# Fitting a nanobody to pecan IF5A

A phenylalanine on a helix stands out in a site otherwise made of strands and loops. It belongs to the target, a translation elongation factor IF5A C-terminal domain-containing protein from Carya illinoinensis.

Target sequence: MDQVPHVSRTGDQLIDISEDGFVSLLMDNGDTKDDLRLPTDDNLLGKIKDGFGEGKDLVLSVMSAMWEERICALKDIGPKN

Starting nanobody: EVQLVESGGGLVQAGGSLRLFCAASGFISSSHRMSWLRQAPGKRREWVALISSFSRPFYADSVKDRFTISRDNAKNTVSLQMNSLKPEDTAIYFCARDGGLVGRTYPDNYKYWGQGTQVTVSS

Computed backbone of the complex, before any changes:
Amino acid sequence: MDQVPHVSRTGDQLIDISEDGFVSLLMDNGDTKDDLRLPTDDNLLGKIKDGFGEGKDLVLSVMSAMWEERICALKDIGPKN
Amino acid sequence: EVQLVESGGGLVQAGGSLRLFCAASGFISSSHRMSWLRQAPGKRREWVALISSFSRPFYADSVKDRFTISRDNAKNTVSLQMNSLKPEDTAIYFCARDGGLVGRTYPDNYKYWGQGTQVTVSS
Repeated sequence: MDQVPHVSRTGDQLIDISEDGFVSLLMDNGDTKDDLRLPTDDNLLGKIKDGFGEGKDLVLSVMSAMWEERICALKDIGPKN
Repeated sequence: EVQLVESGGGLVQAGGSLRLFCAASGFISSSHRMSWLRQAPGKRREWVALISSFSRPFYADSVKDRFTISRDNAKNTVSLQMNSLKPEDTAIYFCARDGGLVGRTYPDNYKYWGQGTQVTVSS
């Protein structure tokens, strides 16, 4: 049975990366989400680490399907260029 | 045990300024995120500002460019400079600290927060 219809995506601002590879995201309502790991895709992982380390303002896309969540993309929303 | 105490609230005219302080005691670390939240009468508590463990500030859209959050790790304090105050900023203001990133399934957002300080902005 295919359960594809409940895929959703949200954009949450990256505020912290822990030493053991978890990210902290800030949602629009001020709640934080701290339970997601950095993605395993080397290109996306590198962009997140490099951008955060350089002080860029990053919004991470979180894909939700059934009981699983993962980071699937990023956007640099910097000082409104 | 972590204790947070807010101060600096008061009555101010619209357009005025106030500076709030949050003193933290007990276990104190520059690695913790700190937030300000507020609750107006009859409304749900809303997030105002957060300062990250790297001292990078984040703001709700309603206060951006008017409020400035900062921290002084030597004094274990966080402050909120509030400028251009409006009557809709009237609320009890709370500082809060998350429960930390201890463990990967530690989802507490604001586990420690103080008793609040009243800010009243008159027209």

All structures and outcomes here are computed predictions, untested by experiment. Numbering is sequential along each chain, with no antibody scheme. Each step makes replacements in the working design, the best nanobody so far, and only improvements carry forward.

## The three binding loops

Q: Does R33E/R56K make the binder–target association less stable?

A: Yes, predicted stability falls. These replacements reverse a charge in CDR1 and conserve one in CDR2, but neither this variant nor the start is placed reliably enough to show why.

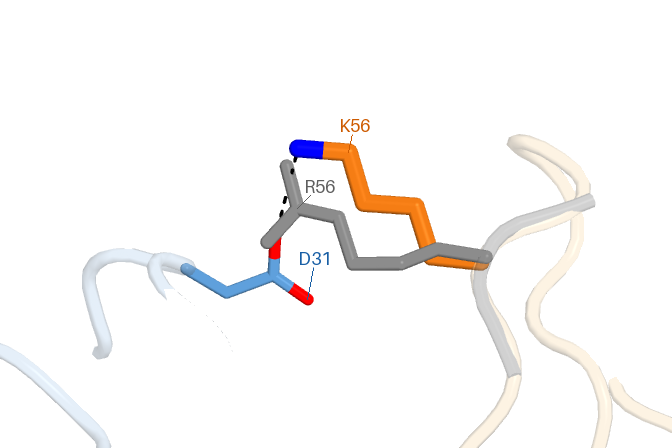
R56K near target Asp31, with the old side chain gray, the new one orange and target residues blue. These views use one predicted model apiece and draw its polar contacts as dashes; the discussion ignores those that don't recur across predictions.

Q: Would N109S/Y110F bind more weakly than the working design, or more strongly?

A: Probably neither; the predictions are roughly equal. Trimming these two CDR3 side chains leaves the binder's position unresolved.

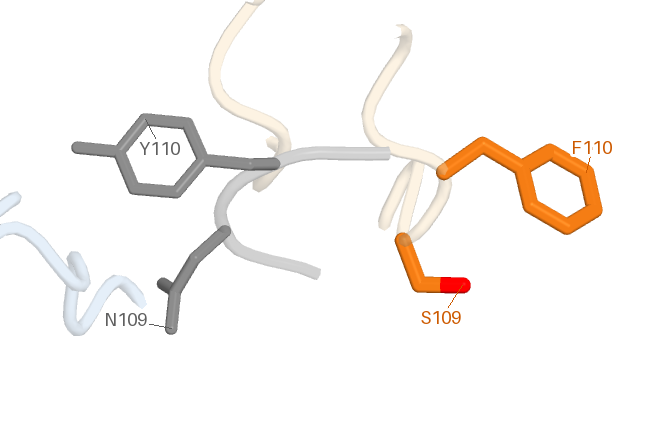
The binder replacements N109S/Y110F.

Q: Does F58T/R104P weaken binding?

A: Yes, it is predicted to. CDR2 loses an aromatic ring and CDR3 a positive charge, with no dependable contacts to explain the decline.

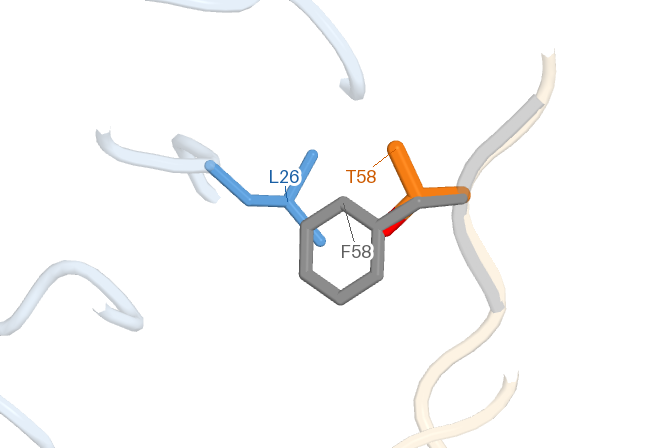
F58T near target Leu26.

Q: Would L50R/S52R disrupt binding?

A: Yes, modelled binding suffers. CDR2 gains two bulky, positive side chains, but the docking remains too uncertain to interpret.

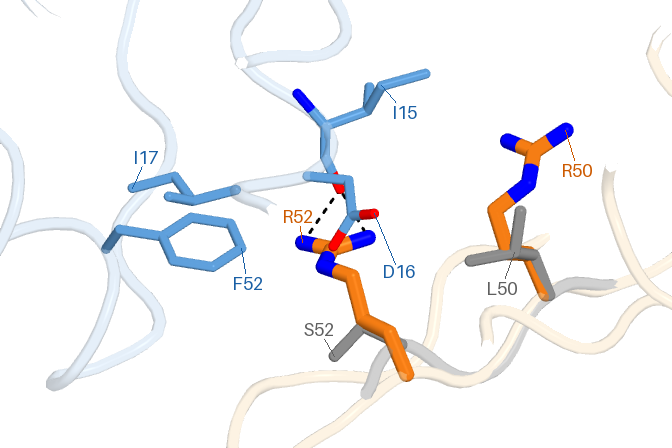
L50R/S52R near target Ile15, Asp16, Ile17 and Phe52.

Q: Does V102R make the association less stable?

A: No, it becomes far more stable in the model, and V102R carries forward. The binder now has a defined position, with CDR3 Arg102 forming a salt bridge to target Asp20 and resting against target Phe22 and Asp35. Both length and charge plausibly suit this acidic, partly aromatic patch.

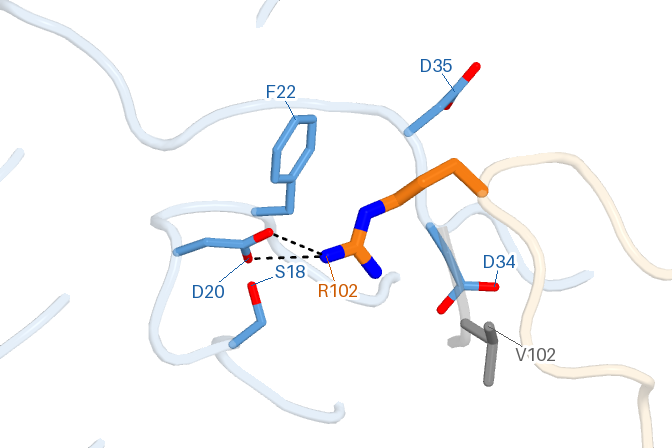
V102R near target Asp20, Phe22, Asp34 and Asp35.

## Around target Thr32 and Asp34

Q: Would G99D/L101R bind more weakly or more strongly?

A: More weakly, the model suggests. Binder position 99 makes no lasting contact either way. Arg101 gains a backbone hydrogen bond to target Asp34, which Leu101 only grazes, but binder Gly103 loses its own bond there and Arg104 leaves target Met27 and Asp31. These losses may outweigh the new contacts.

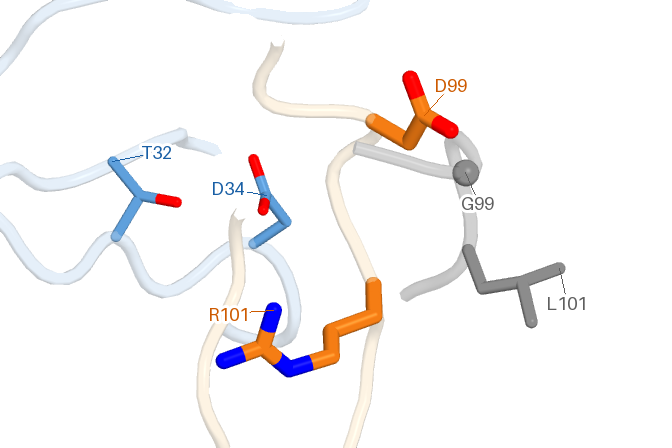
G99D/L101R near target Thr32 and Asp34.

Q: Does R33T/T105L weaken binding?

A: Yes, computed binding weakens. Binder Arg33 lies against target Ile15 and Thr32 and pairs with Asp34, whereas threonine merely brushes target Ile15 and Asp16. Leu105 keeps the backbone bond to target Thr32, making the lost salt bridge the likelier cause.

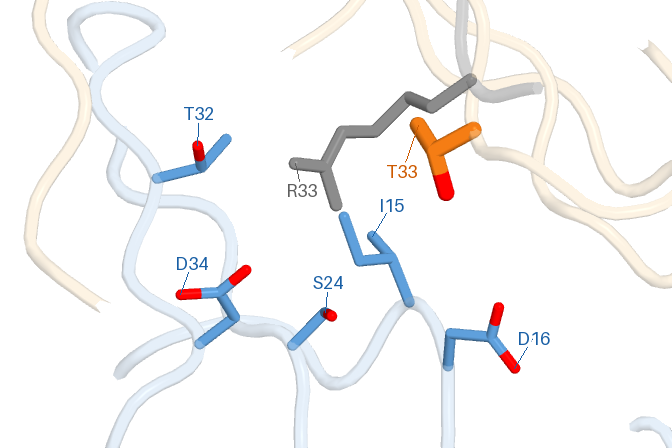
R33T near target Ile15, Asp16, Thr32 and Asp34.

Q: Would R33Y/S52D disrupt binding?

A: Yes, the predicted disruption is severe, leaving no reliable placement. Tyrosine cannot reproduce the salt bridge to target Asp34, and binder Ser52, which skims target Ile15, becomes an acid near an already acidic surface. Either could contribute.

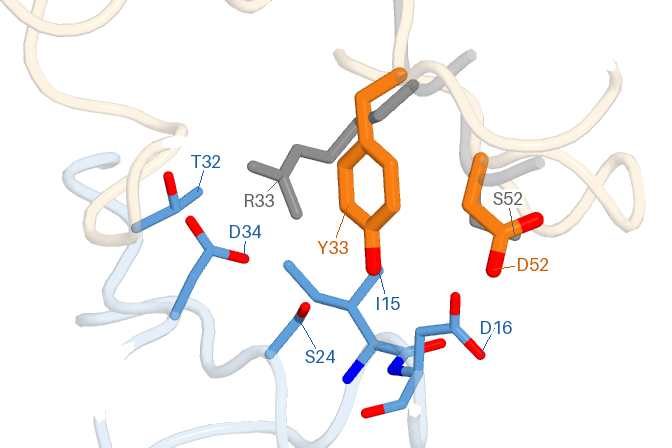
R33Y/S52D near target Ile15, Asp16 and Asp34.

Q: Does G103A/Y106D make the association less stable?

A: Yes, modelled stability drops. Ala103 retains the backbone bond to target Asp34, and position 106 still hardly reaches target Asp31. The damage may be indirect, since binder Arg104 loses its hold on target Met27 and Asp31.

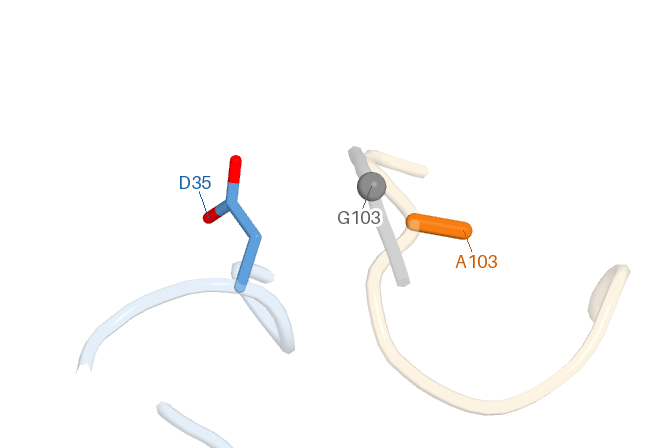
G103A near target Asp35.

Q: Would T105H bind more weakly or more strongly?

A: Weaker binding is expected. His105 keeps the backbone bond to target Thr32 and adds a hydrogen bond and packing with Asp34. However, binder Arg104 trades target Met27 and Asp31 for Lys33 and Glu69, suggesting that a local gain can cost a neighbor its better contacts.

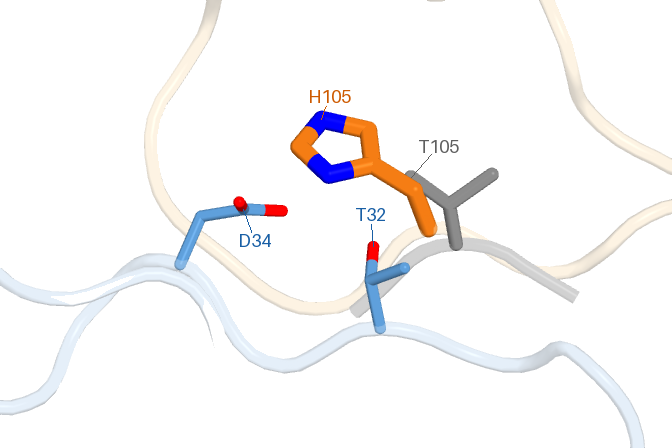
T105H near target Thr32 and Asp34.

## The face around target Ile15

Q: Does R56N/F58A weaken binding?

A: Yes, predicted binding weakens greatly. Binder Arg56 rests on target Phe52 and Gly55, while Asn56 only grazes target Asn81. Binder Phe58 covers target Gln13, Ile15 and Leu26, while alanine scarcely reaches Leu26. Lost packing probably matters, though neither replacement is isolated.

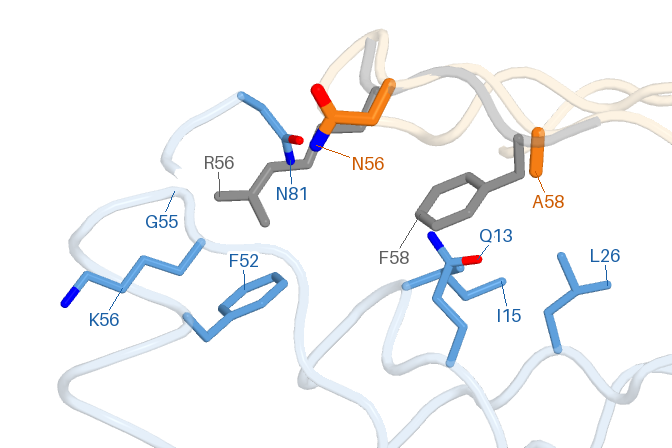
R56N/F58A near target Gln13, Ile15, Leu26, Phe52 and Gly55.

Q: Would F58V/L101R disrupt binding?

A: Yes, severely in the model, which no longer settles on a complex. Valine may be too small to cover the patch beneath binder Phe58. Replacing Leu101, at the fringe of target Asp34, could also disturb CDR3.

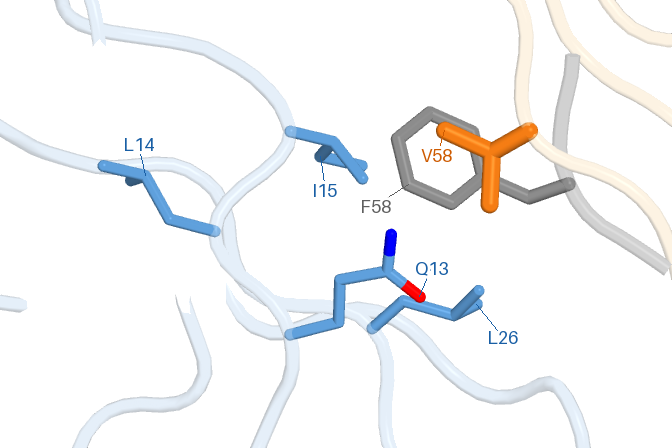
F58V near target Gln13, Leu14, Ile15 and Leu26.

Q: Does R33E/F54R make the association less stable?

A: Yes, computed stability falls sharply, and the placement becomes uncertain. Glutamate would plausibly repel target Asp34, the partner of binder Arg33. The effect of replacing binder Phe54, which lies against target Asp16, cannot be separated out.

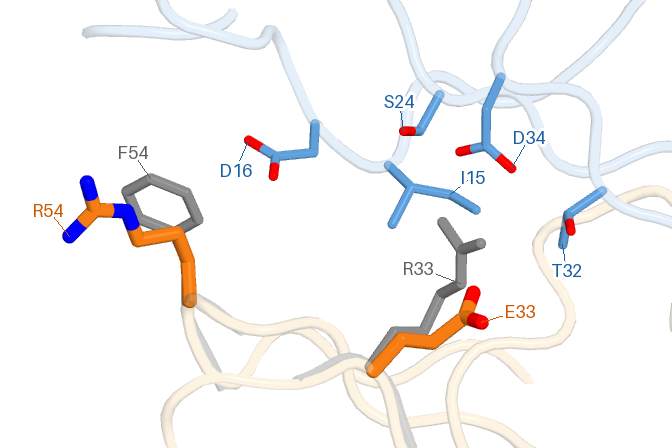
R33E/F54R near target Asp16, Thr32 and Asp34.

## The CDR3 and CDR2 edges

Q: Would L101I/P107I bind more weakly or more strongly?

A: More strongly, by prediction, and both replacements carry forward. Position 101 still just brushes target Asp34. Where Pro107 hardly meets target Asp31, Ile107 makes a backbone hydrogen bond to it and rests on target Gly30, perhaps because removing proline frees the backbone. Binder Trp47, Arg102 and Tyr106 also gain packing.

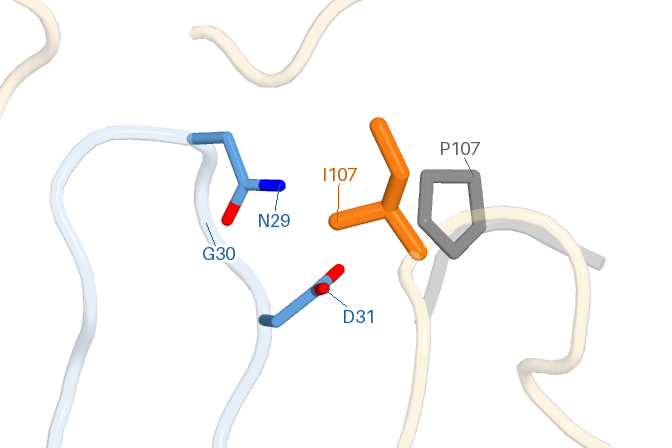
P107I near target Asn29, Gly30 and Asp31.

Q: Does F54L/I107S weaken binding?

A: Yes, in the model it does. Binder position 54 shifts from target Asp16 to Phe52, and Ser107 gives up the contacts with target Gly30 and Asp31, possibly for lack of nonpolar bulk. Binder Arg33 and Arg56 lose some contacts too.

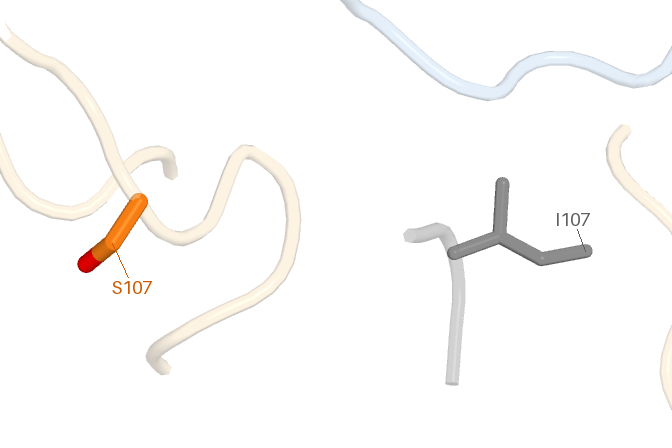
The binder replacement I107S.

Q: Would G103L disrupt binding?

A: Yes, predicted binding is badly disrupted. The backbone bonds from binder positions 103 and 105 to target Asp34 and Thr32 vanish, as do Arg104's contacts with target Met27 and Asp31. Glycine's small size or flexibility probably lets this stretch pair with the target.

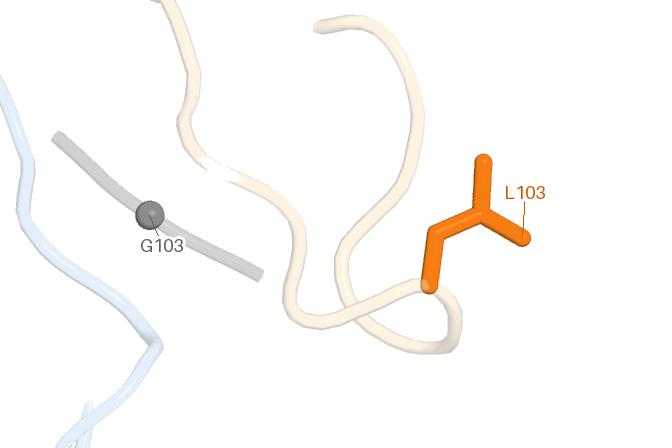
The binder replacement G103L.

Q: Does F54L/R56L make the association less stable?

A: No, computed stability is about the same, so the working design stands. Both leucines settle against target Phe52. That packing may offset binder Phe54's lost contact with target Asp16 and Arg56's with target Gly55, Lys56 and Asp57. Tolerance of F54L here points toward I107S as the earlier liability.

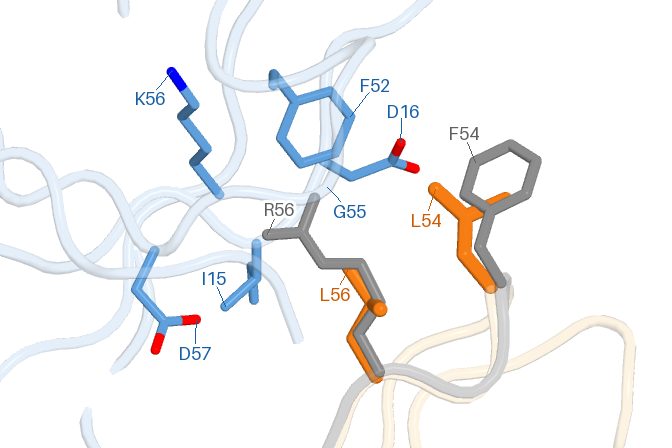
F54L/R56L near target Asp16, Phe52, Gly55, Lys56 and Asp57.

Q: Would R102F/T105H bind more weakly or more strongly?

A: Probably neither; predicted binding is roughly equal, and the pair is not kept. Phe102 loses the salt bridge to target Asp20 but still covers Phe22, Asp34 and Asp35, suggesting that bulk matters more than charge here. His105 again bonds to target Asp34, while binder Arg104 leaves target Met27 and Asp31 for a possibly compensating salt bridge with Asp35.

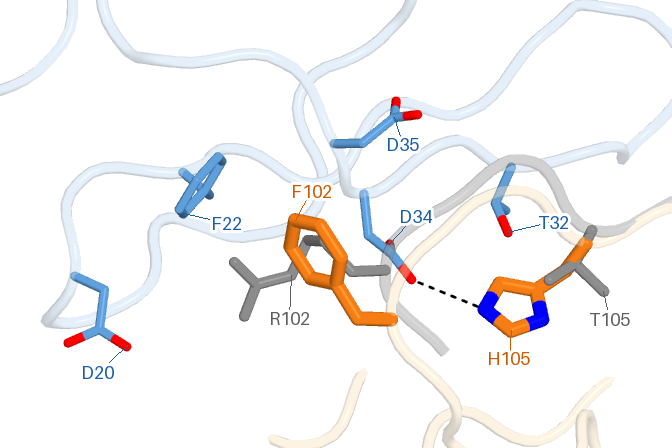
R102F/T105H near target Asp20, Phe22, Thr32, Asp34 and Asp35.

Q: Does S53K/F54R weaken binding?

A: No, it strengthens predicted binding, and both replacements are kept. Binder Lys53, like serine, only skims target Asp16. Arg54 preserves phenylalanine's packing there, adds a salt bridge and reaches target Phe52, a likely source of the gain. Binder Arg33 also gains hydrogen bonds to target Ser24 and Thr32, while Arg56 loses its salt bridge to target Asp57.

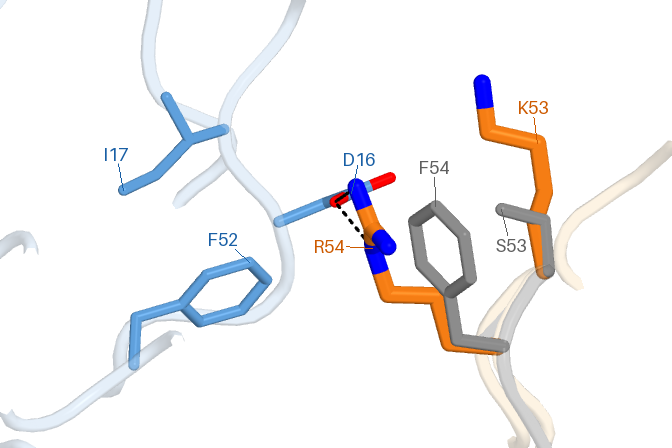
S53K/F54R near target Asp16, Ile17 and Phe52.

## The whole interface

The best design carries S53K/F54R/L101I/V102R/P107I. It is predicted to bind far better than the start, with a confidently modelled interface.

Final sequence: EVQLVESGGGLVQAGGSLRLFCAASGFISSSHRMSWLRQAPGKRREWVALISKRSRPFYADSVKDRFTISRDNAKNTVSLQMNSLKPEDTAIYFCARDGGIRGRTYIDNYKYWGQGTQVTVSS

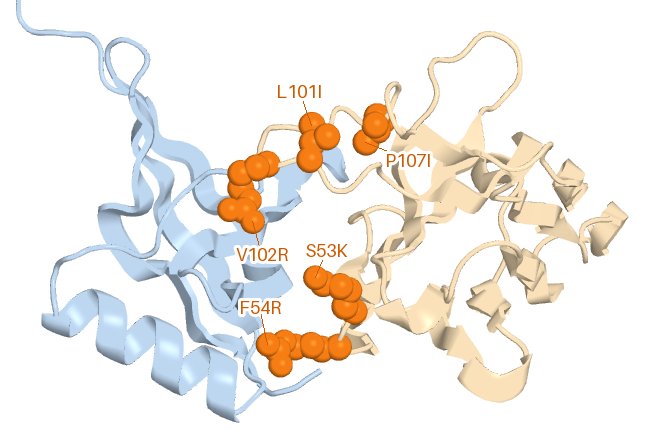
The final complex, with the target pale blue, the binder pale orange and side chains that differ from the start as orange spheres.

The predictions favor a CDR3 that pairs its backbone with target Asp34 and Thr32 through Gly103 and Thr105, while Arg104 reaches target Met27 and Asp31. On either side, they favor a large side chain at binder position 102, over target Phe22, and isoleucine at 107, against target Gly30.

Elsewhere they favor arginines at binder positions 33 and 54, facing target Asp34 and Asp16, and an aromatic ring at 58 over target Ile15 and Leu26, supported by binder Trp47 and Leu50. Binder position 56 seems to accept either arginine or leucine against target Phe52.

The modelled outcomes argue against bulk at binder position 103, small side chains at 58 or 107, and losing the positive charge at 33. Most of these preferences come from paired replacements, so they remain inferences about individual positions.